The target was a pentatricopeptide repeat-containing protein from Paniceae, possibly a single domain of it.

Target sequence: MPPSLVVEVLTARPPPPPPLALPFFLWAGRQKGFRHCFPAFHALALLLSTAGLPAAADQLPDLMRAHGKPVSHPQLTLLVRLHTAARRPLRAFHALRRFRHEFDFKPEVHVCNRVLGALAAAGHVEDALKLFDEMSEAETQPMQ

Starting nanobody (VHH), numbered sequentially along the chain: EVQLVESGGGLVQAGGSLRLSCVASGISIRNTFAAWYRQPPGNERDWVATIFGDGTYYADSVKGRFTVSRDNAKNTLYLQMNSLEPEDTATYYCWDSRGRIWGQGTLVTVSS

All structures and binding outcomes described here came from computational prediction, and none was measured.

The first mutant, Phe52→Gly + Gly53→Ala + Ser97→Tyr + Arg98→Gly, weakened predicted binding relative to the starting design. It altered CDR2 and CDR3 together, removing an aromatic ring from the former and a positive charge from the latter. Neither design could be placed on the target with confidence, so no contacts were available to explain the difference. The starting design remained the parent.

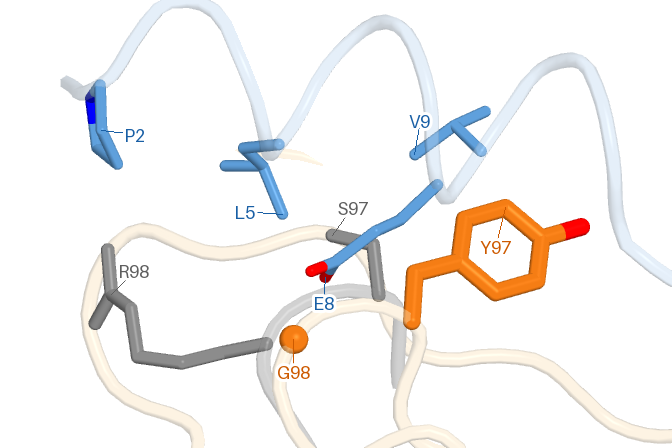
Ser97→Tyr and Arg98→Gly near target Pro2, Leu5, Glu8 and Val9, with old side chains in gray, new ones in orange and target residues in blue. Here and below, any dashes link polar atoms that lie close in one sampled model; the discussion ignores those that don't recur across predictions.

Our calculations indicated that Ala34→Val favored complex formation, and this mutant became the parent. The binder now had a defined pose, with its Phe33 against target Val9, Pro16 and Phe24, and its Phe52 against target Pro23, Phe24 and Trp27. Val34 itself, in CDR1, made no consistent contact with the target. The effect was therefore probably indirect: the larger, branched side chain may have steadied the nanobody around the neighboring Phe33.

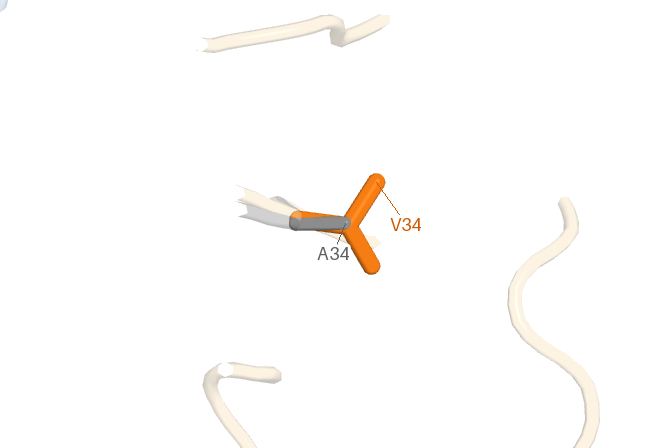
Ala34→Val, with no target residue close enough to be drawn.

Our model suggested that Gly53→Trp severely hindered recognition of the target. In the parent, this CDR2 glycine only grazed target Trp27, and the mutant had no reliable pose. One reading is that a large indole did not fit this loop as it stood, with the adjacent Phe52 already lying against Trp27. The substitution was dropped.

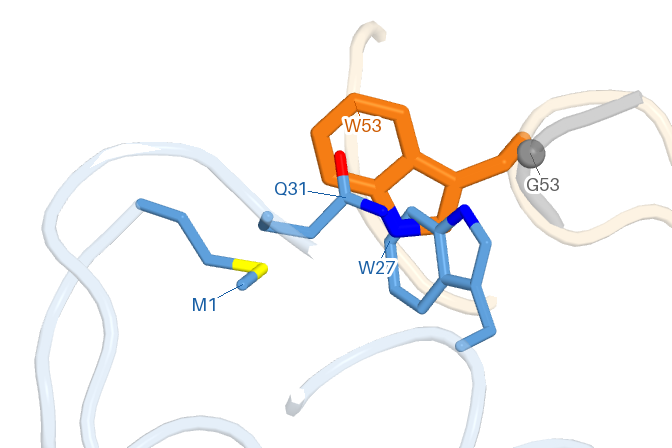
Gly53→Trp, overlaid on the parent's pose, with target Met1, Trp27 and Gln31.

With Phe33→Leu + Phe52→Ser + Gly53→Ala + Arg100→Tyr, the binder was predicted to bind less readily, and the parent was kept. No dependable pose remained. The mutant lacked both phenylalanines that had flanked target Phe24, as well as the CDR3 arginine that had lightly touched target Glu8 and Thr11. Reduced hydrophobic packing was a plausible cause, but the four substitutions could not be judged separately.

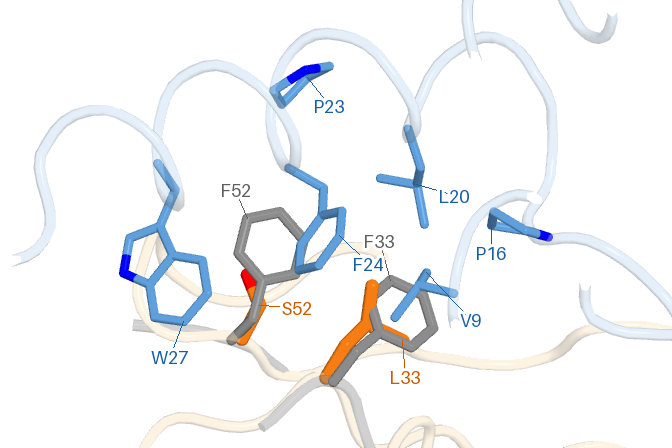
Phe33→Leu and Phe52→Ser, overlaid on the parent's pose, with target Val9, Pro16, Leu20, Pro23, Phe24 and Trp27.

The computed consequence of Arg100→Asp was much weaker binding, so the arginine stayed. Although it had made only glancing contact with target Glu8 and Thr11, the mutant could no longer be placed confidently. The substitution put a negative charge where a positive one had faced a glutamate, so repulsion was a likely contributor. Aspartate also has far less reach than arginine.

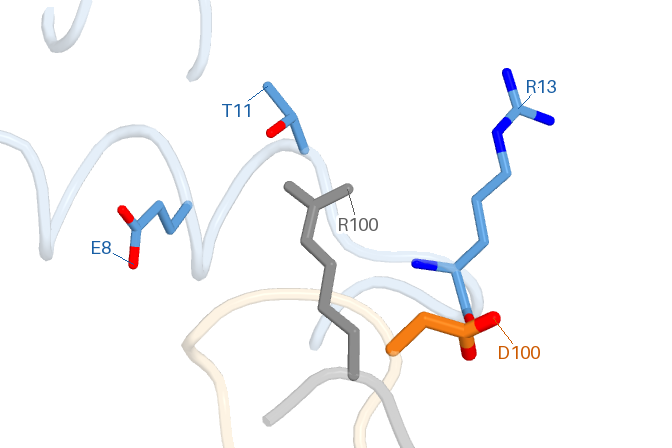
Arg100→Asp, overlaid on the parent's pose, with target Glu8, Thr11 and Arg13.

By our calculations, Phe33→Leu + Phe52→Leu + Gly53→Ala + Arg98→Asn strongly disfavored complex formation. The pose became uncertain and the mutant was set aside. Leucine kept positions 33 and 52 hydrophobic, but lacked the flat rings that had rested on the target's prolines and aromatic residues. The parent's Arg98, in CDR3, had also brushed target Pro2, Leu5 and Glu8. Any of these changes, or the added methyl at position 53, could have contributed.

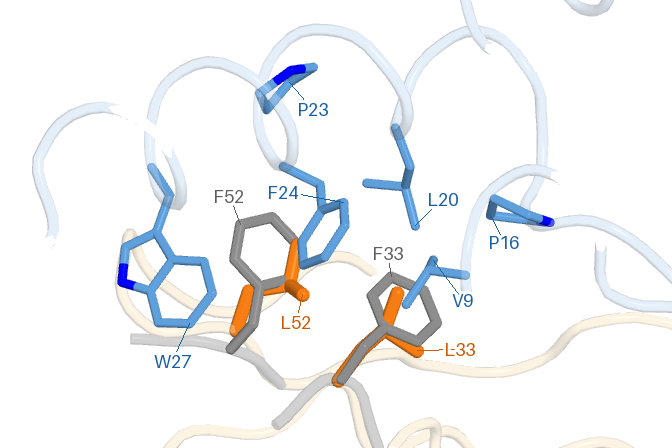
Phe52→Leu and Phe33→Leu, overlaid on the parent's pose, with target Val9, Pro16, Leu20, Pro23, Phe24 and Trp27.

The model suggested that Phe52→Asn on its own greatly impaired recognition. The phenyl ring had covered Pro23, Phe24 and Trp27, a nonpolar patch on a target helix, and the mutant had no trustworthy pose. A small polar amide presumably could not cover that patch, and the neighboring Gly53 had no side chain to make up the loss. The parent was unchanged.

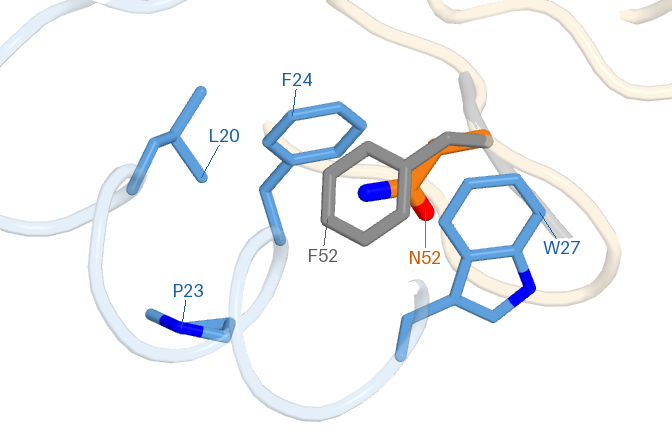
Phe52→Asn, overlaid on the parent's pose, with target Leu20, Pro23, Phe24 and Trp27.

Given Tyr57→His, the binder was expected to bind about as before. The CDR2 tyrosine had packed against target Leu20, and the histidine did the same. A smaller, more polar ring thus seemed sufficient for this contact. With no clear gain, the parent kept its tyrosine.

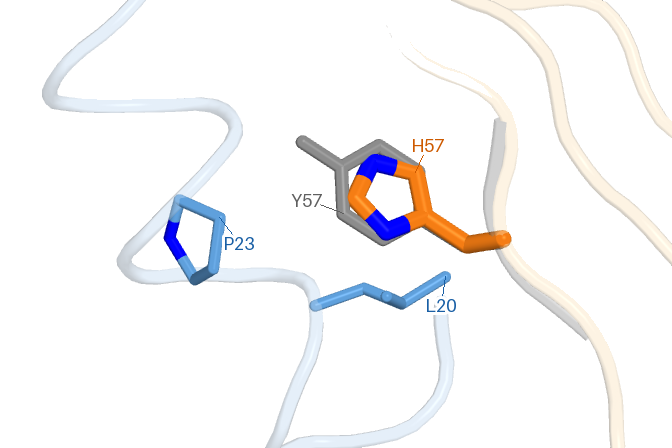
Tyr57→His beside target Leu20 and Pro23.

The predicted result of Phe33→Leu + Gly53→Leu + Gly55→Val + Arg100→Asn was a large loss of binding, and none of these substitutions was carried forward. No credible pose was found. Besides losing the ring at position 33 and the charge at position 100, the mutant replaced two CDR2 glycines with branched residues. The parent's Gly55 had no regular contact with the target, but glycine permits backbone angles that valine disfavors, so loop strain was one of several possible causes.

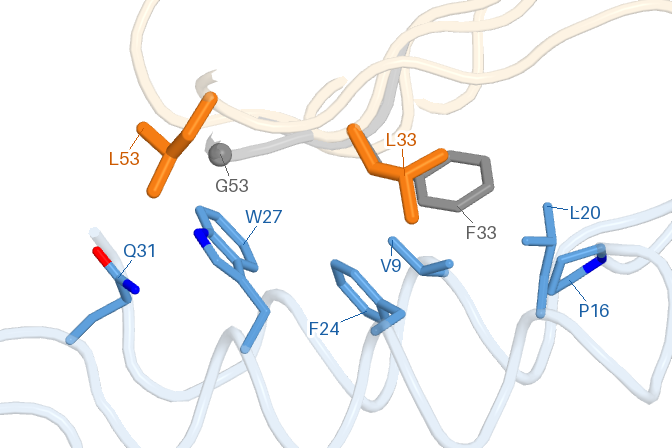
Phe33→Leu and Gly53→Leu, overlaid on the parent's pose, with target Val9, Pro16, Leu20, Phe24, Trp27 and Gln31.

Calculations on Gly53→Leu alone indicated that it strongly disfavored the complex, and it was discarded. The glycine's faint contact with target Trp27 gave way to an uncertain pose, so this substitution could have been enough to account for the preceding result. As with tryptophan, the loop seemed unable to take extra bulk at position 53 while Phe52 was in place.

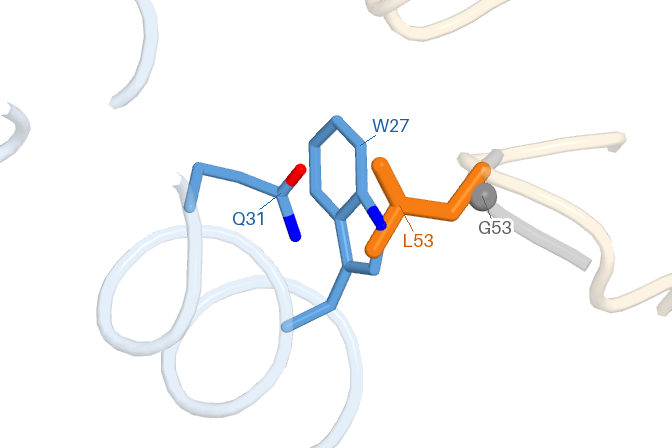
Gly53→Leu, overlaid on the parent's pose, with target Trp27 and Gln31.

Our model suggested that Phe33→Met greatly enhanced recognition, making this mutant the new parent. Methionine packed against the same target residues as phenylalanine had: Val9, Pro16 and Phe24. The contact changes appeared in CDR3 instead, where the binder's Trp95 moved from target Ala12 to Arg13 and Pro14, and its Arg98 formed a salt bridge with target Glu8. The flexible, unbranched side chain may have filled the same hydrophobic site while letting CDR3 settle more favorably.

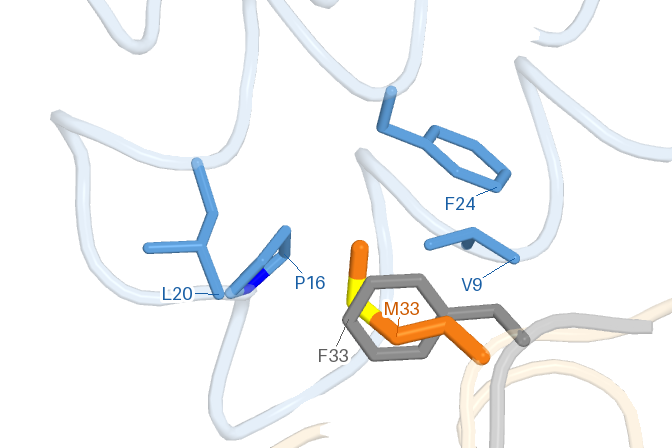
Phe33→Met among target Val9, Pro16, Leu20 and Phe24.

When Phe52→Asn was introduced into this parent, the binder was predicted to bind far less readily. Phe52 had still been lying against target Pro23, Phe24 and Trp27, and its replacement again left no reliable pose. Met33 apparently could not compensate for leaving that patch without an aromatic partner, and the parent was retained.

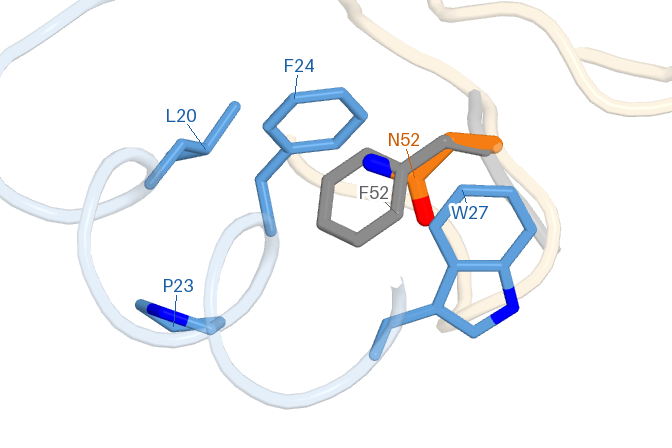
Phe52→Asn in the Met33 background, overlaid on the parent's pose, with target Leu20, Pro23, Phe24 and Trp27.

The modelled consequence of Tyr57→Thr was sharply weakened binding, so it was not adopted. The parent's tyrosine rested on target Leu20, whereas the mutant could not be positioned with confidence. Since histidine had preserved this contact in the earlier parent, the position seemed to need the reach and flat face of a ring, which the short, branched threonine lacks.

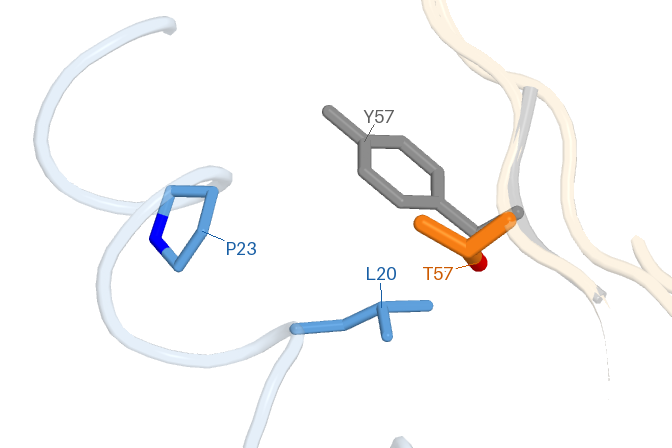
Tyr57→Thr, overlaid on the parent's pose, with target Leu20 and Pro23.

Our calculations indicated that Ser97→Leu heavily disfavored complex formation, and the parent stood. The small CDR3 serine had packed against target Val9, and with leucine the pose became uncertain. Added hydrophobicity was not enough here. Leucine's branched shape may have fitted poorly, though the contacts did not establish a cause.

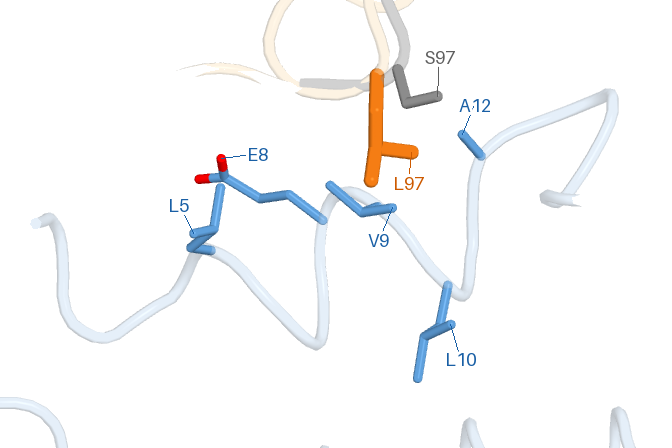
Ser97→Leu, overlaid on the parent's pose, with target Leu5, Glu8, Val9, Leu10 and Ala12.

The model suggested that Thr32→Ser + Phe52→Asn + Gly53→Trp + Ser97→Tyr enhanced recognition, and all four substitutions were carried forward. In CDR2, Asn52 only skimmed target Leu20 and Phe24, while Trp53 packed against target Leu5, Phe24 and Trp27, and the binder's Asp54 also came to rest on Trp27. Asn52 and Trp53 had each been very unfavorable alone, which suggested that they compensated for each other, the smaller residue making room and the indole taking over the aromatic role.

In CDR3, Tyr97 kept the contact with target Val9 and extended to Ala12, Pro15, Pro16 and Leu20, as suits a flat ring meeting a proline-rich surface. The binder's Met33 shifted from target Pro16 to Leu20, and its Trp95 gained a hydrogen bond to the backbone of target Pro14. Ser32, in CDR1, gave up the threonine's slight contacts with target Leu5 and Val9. No single substitution could be credited, and Tyr97 had also been part of the unfavorable first mutant.

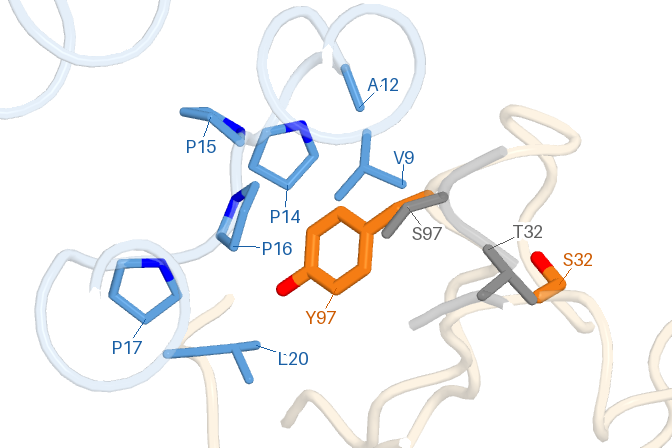
Ser97→Tyr and Thr32→Ser, with target Val9, Ala12, Pro14, Pro15, Pro16, Pro17 and Leu20.

This mutant was the best design overall, with far better predicted binding than the start, although its modelled interface was only moderately confident. It carried Thr32→Ser + Phe33→Met + Ala34→Val + Phe52→Asn + Gly53→Trp + Ser97→Tyr.

Final sequence: EVQLVESGGGLVQAGGSLRLSCVASGISIRNSMVAWYRQPPGNERDWVATINWDGTYYADSVKGRFTVSRDNAKNTLYLQMNSLEPEDTATYYCWDYRGRIWGQGTLVTVSS

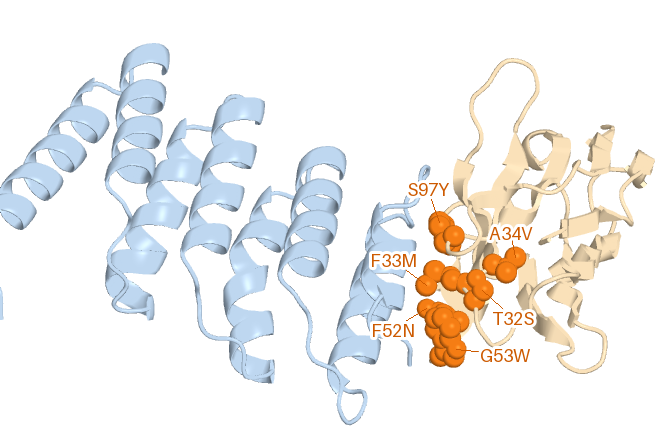
The final complex, with the target in pale blue, the binder in pale orange and side chains that differ from the start as orange spheres.

Overall, the predictions favored hydrophobic cover for the target's helical Leu5, Val9, Leu20, Pro23, Phe24 and Trp27. On the binder, this meant a flexible methionine at position 33, supported by valine at 34, a ring at 57, and one large aromatic at 52 or 53 with a small neighbor. The target's proline-rich loop was met by aromatics: Trp95 and Tyr97 from CDR3, with framework Tyr37 and Trp102 on Pro14 and Trp47 on Pro17. At the polar edge, the favored design kept two arginines, Arg98 forming a salt bridge with target Glu8 and Arg100 hydrogen-bonding to target Thr11 and the Glu8 backbone.

The predictions disfavored a negative charge at binder position 100, threonine at 57, leucine at 97, bulk at 53 beside Phe52, and removal of Phe52 without a replacement ring. Positions 52 and 53 were best considered together, since substitutions that were unfavorable singly both appeared in the most favored design.